# A minibinder for 2-amino-thiazoline-4-carboxylic acid hydrolase

The surface we are looking at was mostly helical, with a greasy stretch of leucines and isoleucines and a neighboring region rich in arginines. It belonged to 2-amino-thiazoline-4-carboxylic acid hydrolase from a Gammaproteobacteria bacterium, and a 75-residue minibinder covered it, mainly with its first two helices.

The target sequence: MTELTNFERVKIQMEYVVPLIKDLQALLGEDTINDALKRRARESEVSIDSGKQPDFSRMTDGAKMFAEGGALEYDIIASGSDQFDMNVNGCQYAEMMEELGGRGFGHLLVCNRDFAAAKRIGMTLTRTQTRMEGADYCDFRYRPARRG

The starting binder: DSEREELRRMMEKLREKLEAALDAFEDPDDGGKDEEERMLIKLLVDILDALYDFEEDFFFAFFDDYRDDRRRRRS

Predicted structure:
């Protein structure tokens, strides 16, 4: 009852961060700031070598947790011992970022966190399109990260 | 409730640091532009790092049965 959903946590963060990003973009240029956002997300992802054996059995429950409160509408496309594929067809994060005026960089700021999160549980995420950017769905494709 | 208060407190601290840096920002035409830009971008990076660290702790608690083990190793 009193615990925040993931959507509520992100919304609180973005209420502070979006105006700050917009101020920095106006001062230093959109490309400069957007490139910094891209670099930070990539640096976060590549710095992670968790060494963990991935556990895909928890992914269905994880998706429910992130969709709590109706934040996501999604379909599970495939789920197995070494794979979890889901398409996110509805996304309150995209609508929230539009209301805040940050949807134009929302994928760099919000969606790009997902790659590092996957690495921390021993997985690699591939995703080529997002609702935030205007696509019909987000194409989440999780695989084991432990190739090396 | 207490999680909401803690998050808002963290975000307020980050906002205060940025506002102080913006207030101290000098005119780019004075020749200090590159240094001031680097400092503002570094502050942005510090803010993003704080957000990533917060999500990391929450993500591990949900997906990883070894959370207590990792916290024990950190301490």
């Amino acid at each position: 009852m009193t615990e925040l959903t993931n959507f509520e946590r992100v919304k609180i963060q973005m209420e502070y961060v979006v105006p700050l990003i917009k101020d920095l973009q106006a001062l230093l240029g959109e490309d400069t700031i957007n490139d910094a956002l891209k670099r930070r997300a990539r640096e976060s992802e590549v710095s992670i070598d968790s060494g963990k054996q991935p556990d895909f059995s928890r992914m269905t429950d994880g998706a429910k947790m992130f969709a709590e409160g109706g934040a996501l509408e999604y379909d599970i496309i495939a789920s197995g011992s070494d794979q979890f594929d889901m398409n996110v067809n509805g996304c309150q994060y995209a609508e929230m970022m539009e209301e805040l005026g940050g949807r134009g960089f929302g994928h760099l700021l919000v969606c790009n966190r997902d790659f590092a999160a996957a690495k921390r549980i021993g997985m690699t995420l591939t995703r080529t399109q997002t609702r935030m950017e205007g696509a019909d769905y987000c194409d989440f494709r999780y695989r084991p990260a432990r190739r090396g | 409730d207490s999680e909401r208060e803690e998050l808002r407190r963290m975000m307020e601290k980050l906002r205060e640091k940025l506002e102080a840096a913006l207030d101290a920002f000098e005119d780019p035409d004075d020749g200090g532009k590159d240094e001031e830009e680097r400092m503002l971008i570094k502050l942005l990076v510090d803010i993003l790092d704080a957000l990533y660290d917060f999500e990391e702790d929450f993500f591990f608690a949900f997906f990883d049965d070894y959370r207590d083990d990792r916290r024990r190793r950190r301490s």

Every structure and outcome here came from computation rather than experiment. In each round, a script made substitutions in the current lead, the best design so far, and the result was compared with that lead.

## D65Q

D65Q had no predicted effect on binding, so the starting design stayed. The aspartate, in the binder's third helix, had formed a salt bridge with target R58, while glutamine found no lasting partner. That bridge appeared dispensable.

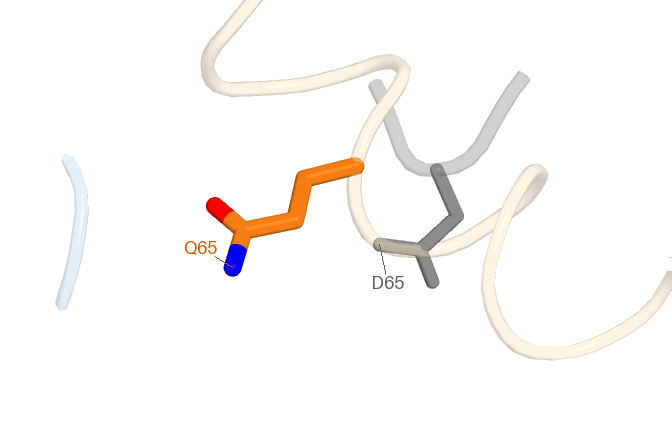
D65Q, with the old binder laid onto the new pose: old side chains are gray, new ones orange and target residues blue, though none is near enough to appear here. Each close-up shows one of several predicted models, with close polar atoms joined by dashes; the discussion ignores those that don't recur across predictions.

## E55D

The predicted outcome for E55D, against the current lead, was a gain, and we carried it forward. In the second helix, glutamate had paired with target R113. Aspartate kept that salt bridge and added target R9, which binder E3 released. The shorter acid probably sat better between the arginines.

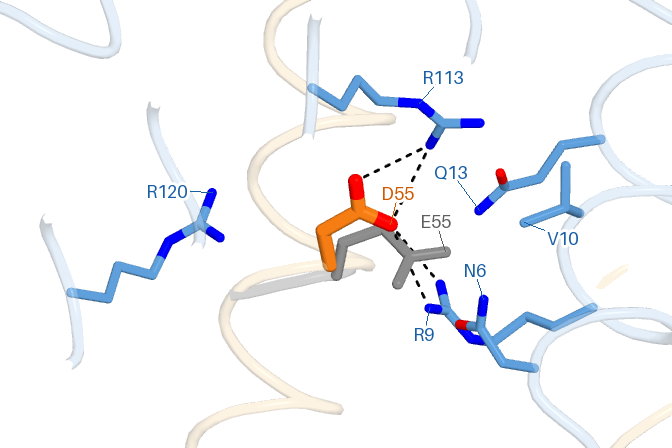
E55D with target R9, Q13 and R113.

## L7V + F62Y

Carrying L7V + F62Y, the binder formed a weaker modelled interaction than the current lead. Valine, in the first helix, still touched target R9 and I12. Tyrosine gained a hydrogen bond to the backbone of target G62 but left target D61, and binder R8 lost target I12 and E15. Neither substitution could be blamed individually.

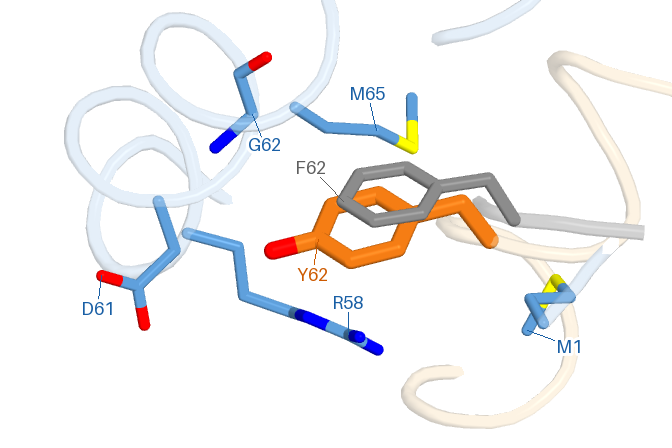
F62Y with target R58, D61, G62 and M65.

## E12D

E12D made predicted binding weaker. The first-helix glutamate had rested against target Y16, and aspartate lost that contact. With the charge unchanged, the likely problem was reach.

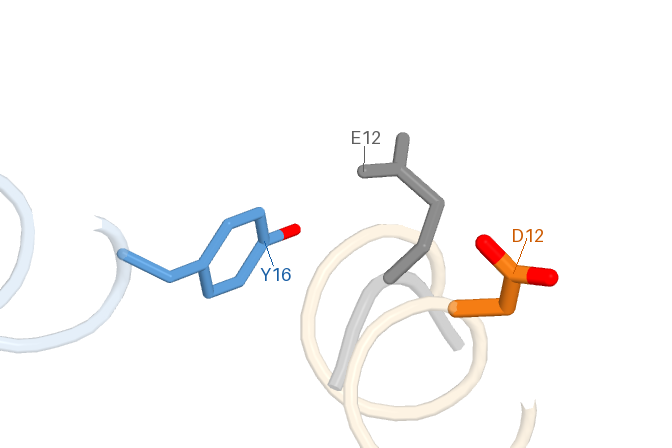
E12D with target Y16.

## F63M

With F63M, the binder was expected to attach about as firmly, and the current lead stayed. The loop phenylalanine had touched target R58 and I121. Methionine gave up I121 but gained a backbone hydrogen bond to R58, apparently an even trade.

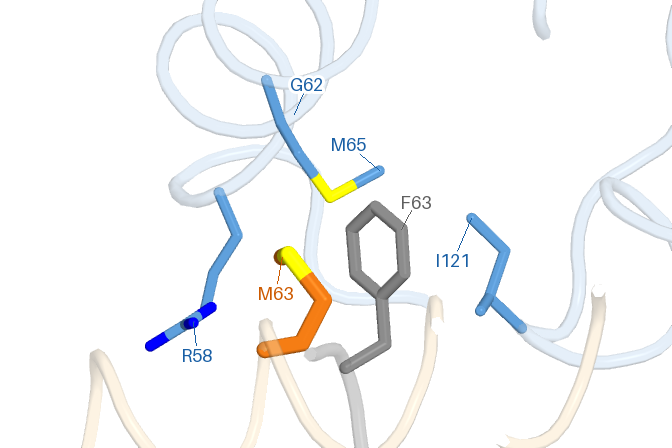
F63M with target R58 and I121.

## F25N

Our note on F25N read: probably a much worse binder. The first-helix phenylalanine had covered target L27 and L28, and with asparagine the complex could not be modelled reliably. A small polar amide was presumably a poor cover for those leucines.

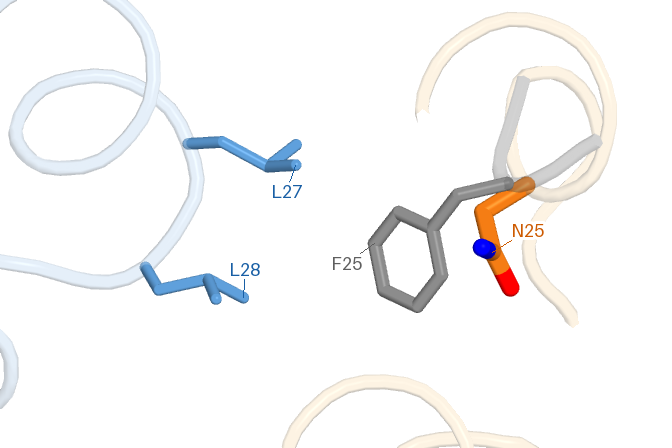
F25N with target L27 and L28.

## L51S + Y52H

L51S + Y52H had little predicted effect on binding and was not kept. In the second helix, serine lost leucine's contact with target V17 but made a backbone hydrogen bond to target Q13. Histidine gave up tyrosine's spread across target R40, A41, S44 and A116, while hydrogen-bonding to target R113. Polar contacts may have offset the lost packing.

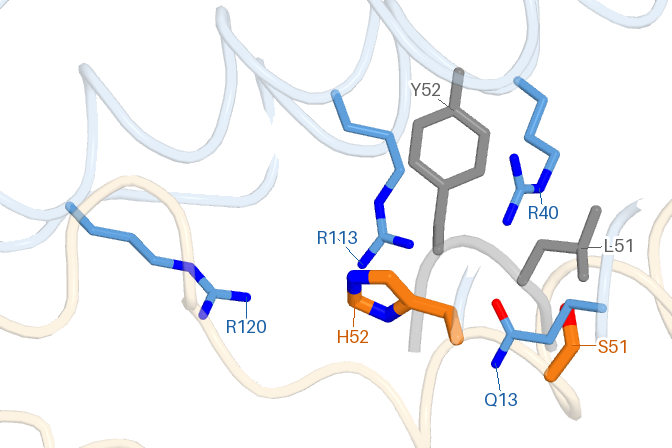
L51S + Y52H with target Q13, R40 and R113, the old binder laid onto the new pose.

## F60D + R67Y

For F60D + R67Y, the computed outcome was a gain, and both joined the current lead. Neither binder position had held a steady contact; afterwards, the third-helix tyrosine lay against the target's D55, while the aspartate still had no partner. That contact, or a more negative charge near the target's arginines, might have helped.

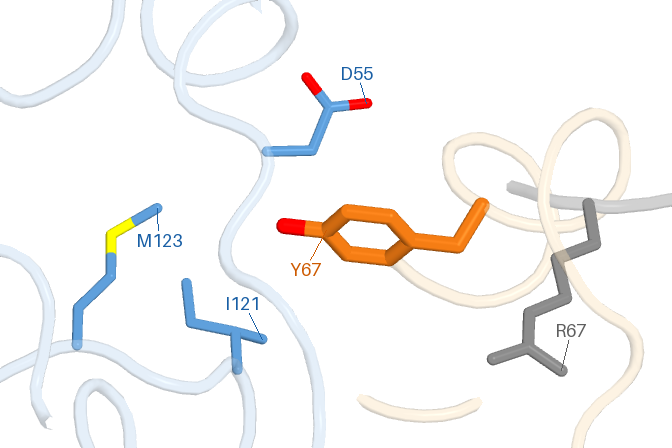
R67Y with target D55, I121 and M123.

## D1Y + L7I + E37I + F54I

With D1Y + L7I + E37I + F54I, the predicted interaction was weaker than the current lead's. Tyrosine removed a negative charge from near target E3, and binder I37 and I54 preserved contacts with target L28 and R9, respectively. Binder I7, however, lost target Q13, and binder R8 again lost its partners. Position 7 was a suspect, though not an isolated one.

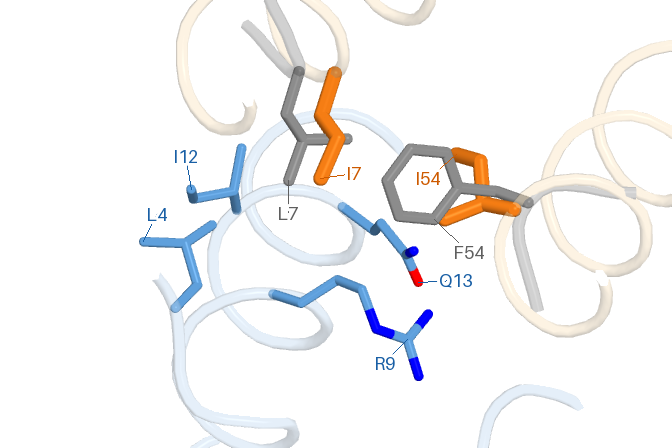
L7I and F54I with target R9, I12 and Q13.

## L7F

L7F made modelled binding far weaker. Leucine had nestled among target R9, I12 and Q13; phenylalanine lost R9, and neighboring binder R8 came away from target I12 and E15. The ring was greasy too, so the trouble was probably shape.

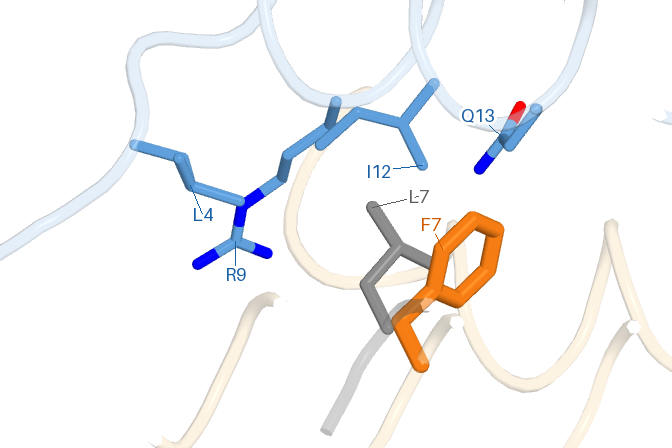
L7F with target R9, I12 and Q13.

## E3L

Carrying E3L, the binder was predicted to attach more firmly, and this became the current lead. At the start of the first helix, glutamate had hydrogen-bonded to the backbone of target E3 and L4. Leucine merely leaned on target L4. Perhaps removing an acid from beside the target's own E3 outweighed those bonds.

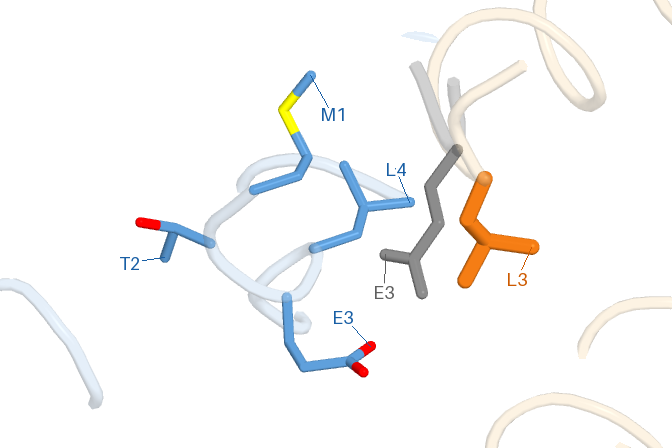
E3L with target M1, E3 and L4.

## R15Y + D49E + D55N + R70F

We marked R15Y + D49E + D55N + R70F as probably a much worse binder. No trustworthy pose emerged, so new contacts could not be read. Previously, binder R15 had touched target Y16 and L20, binder D49 had paired with target R40, and binder R70 had been peripheral. Neutralizing binder D55, the partner of target R9 and R113, was one plausible cause.

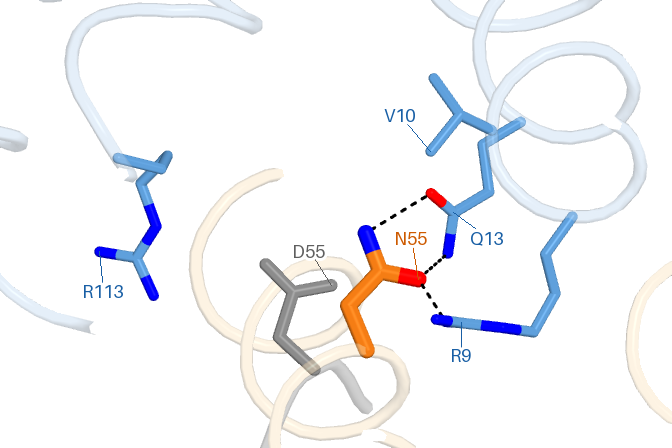
D55N with target R9 and R113.

## E12F + Y52Q + F58Y + F59E

E12F + Y52Q + F58Y + F59E weakened predicted binding. Binder F12 only grazed target Y16, and binder Y58 only grazed target R9. Binder Q52 traded broad packing for hydrogen bonds to target R40 and S44. Binder E59 gained salt bridges to target R9 and R120 but left target M65 and A117. Together, the polar gains apparently fell short of replacing the packing.

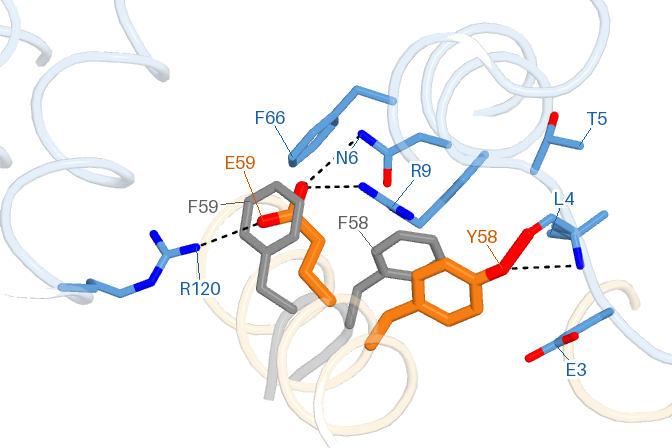
F58Y and F59E with target R9, F66 and R120.

## E37A + E56D

Against the current lead, E37A + E56D was a computed loss. In the second helix, aspartate preserved the salt bridge to target R120, whereas alanine hardly reached target L28, where glutamate had rested. That lost packing was the likelier explanation.

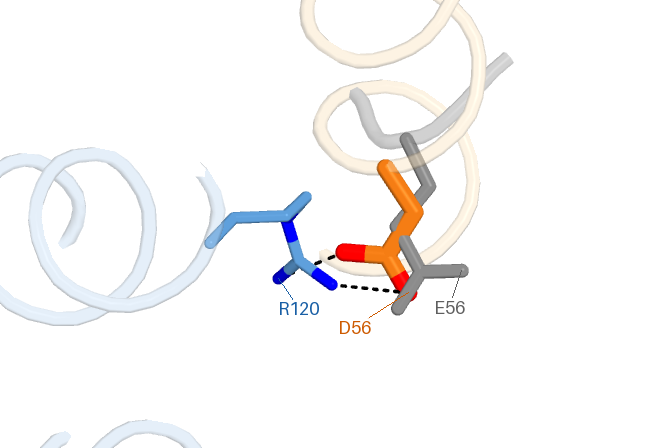
E56D with target R120.

## D49P

Carrying D49P, the binder had a far weaker predicted interaction, with no dependable pose. Proline removed the salt bridge to target R40 and, lacking a backbone amide hydrogen, may also have distorted the second helix.

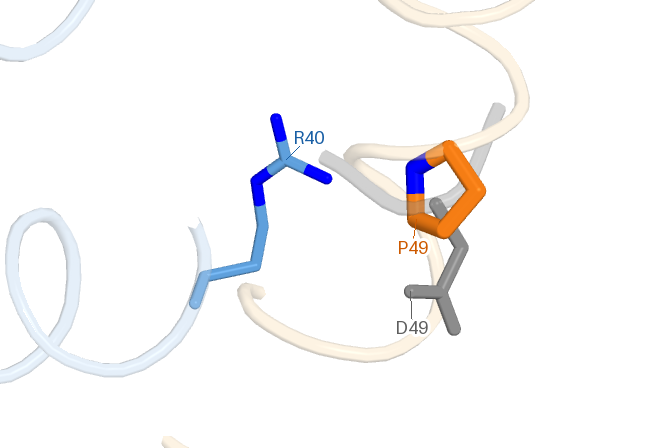
D49P with target R40.

## R8I + I47M + E56D + F62V

R8I + I47M + E56D + F62V made predicted binding stronger, and all four were carried forward. Binder M47 settled against target V17, which isoleucine had only brushed. Binder D56 and V62 held on to target R120 and M65, respectively, while binder I8 gave up the salt bridge to target E15. Methionine's reach may have helped, but no substitution here was tested alone.

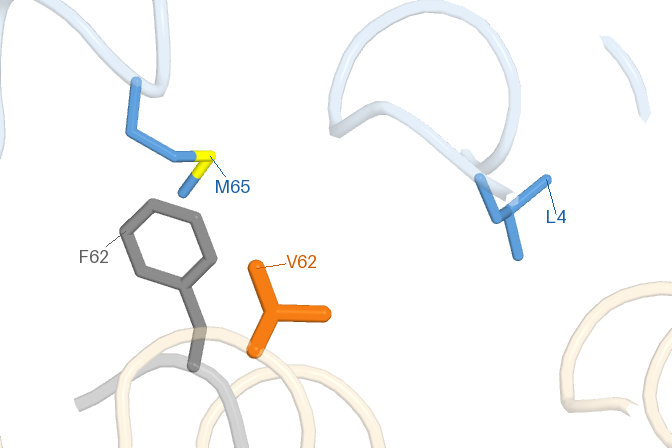
F62V with target L4 and M65.

## D55R + Y67F

With D55R + Y67F, the binder was expected to attach far less firmly. Phenylalanine kept tyrosine's contact with target I121 and added target R58. Arginine erased the salt bridges to target R9 and R113 and put positive charge beside R113, making repulsion the likely explanation.

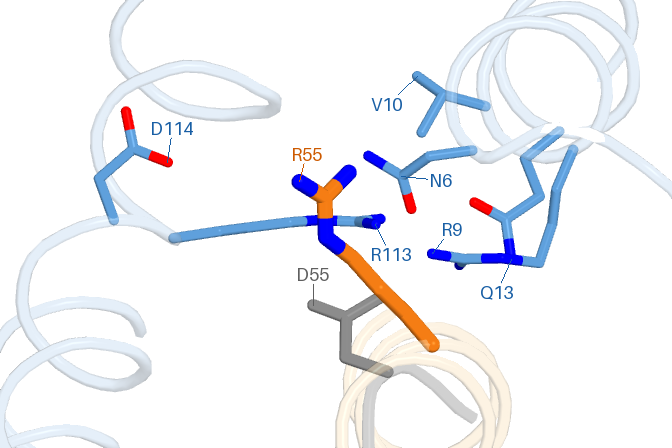
D55R with target R9, V10 and R113.

## S2T + F63M

Our note on S2T + F63M read: probably a neutral change. In the binder's loops, threonine lost serine's faint contact with target E3, and methionine touched target M65 as phenylalanine had. The current lead stayed.

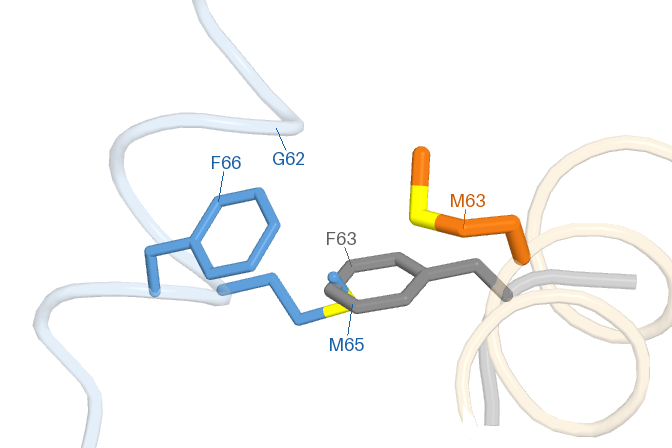
F63M with target G62, M65 and F66.

## L7H

L7H greatly weakened predicted binding. Histidine kept leucine's neighbors, target R9, I12 and Q13, and even hydrogen-bonded to Q13, so local contacts did not explain the result. Farther away, the second helix lost target L28, I33 and L37, suggesting that the ring disturbed how the binder sat.

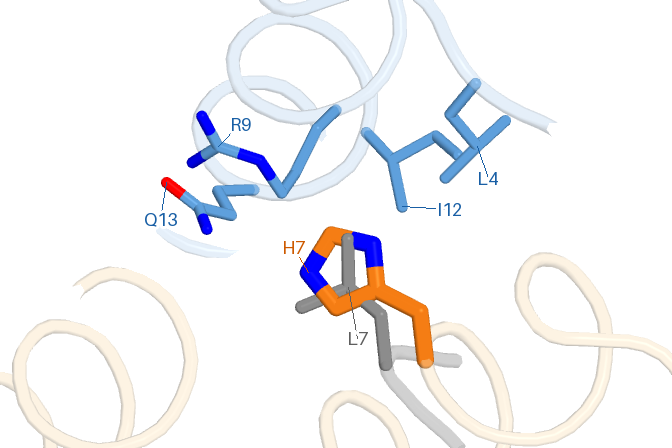
L7H with target R9, I12 and Q13.

## The resulting design

The best design came from the sixteenth round and carried E3L + R8I + I47M + E55D + E56D + F60D + F62V + R67Y. It was predicted to bind far better than the start, with a confidently modelled interface.

Its sequence: DSLREELIRMMEKLREKLEAALDAFEDPDDGGKDEEERMLIKLLVDMLDALYDFDDDFFDAVFDDYYDDRRRRRS

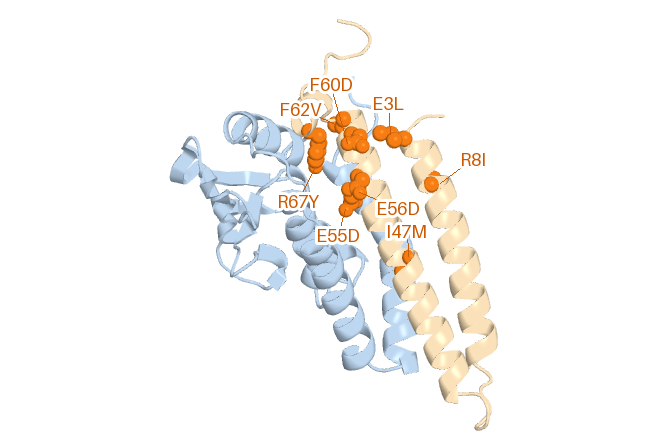
The whole final complex, with the target pale blue, the binder pale orange and side chains that differ from the start as orange spheres.

## What this target wanted

The predictions favored hydrophobic cover along the target's greasy stretch: binder F25 over target L27 and L28, supported by binder L40, L44, M47 and L48. They favored leucine at binder position 7, against target R9, I12 and Q13; every design replacing it fared worse. Binder positions 12 and 37 appeared to need enough length to reach target Y16 and L28, and leucine beat glutamate at position 3.

Facing the arginines, the predictions favored acids, above all binder D55 between target R9 and R113, accompanied by binder D49 at target R40 and binder D56 at target R120. Binder positions 63 and 65, and the pair at 51 and 52, tolerated the changes in their neutral rounds.

They argued against rings at binder position 7, a small polar residue at 25, proline at 49 and, from combined substitutions only, losing the negative charge at 55. Extra hydrogen bonds or salt bridges did not by themselves guarantee a predicted gain.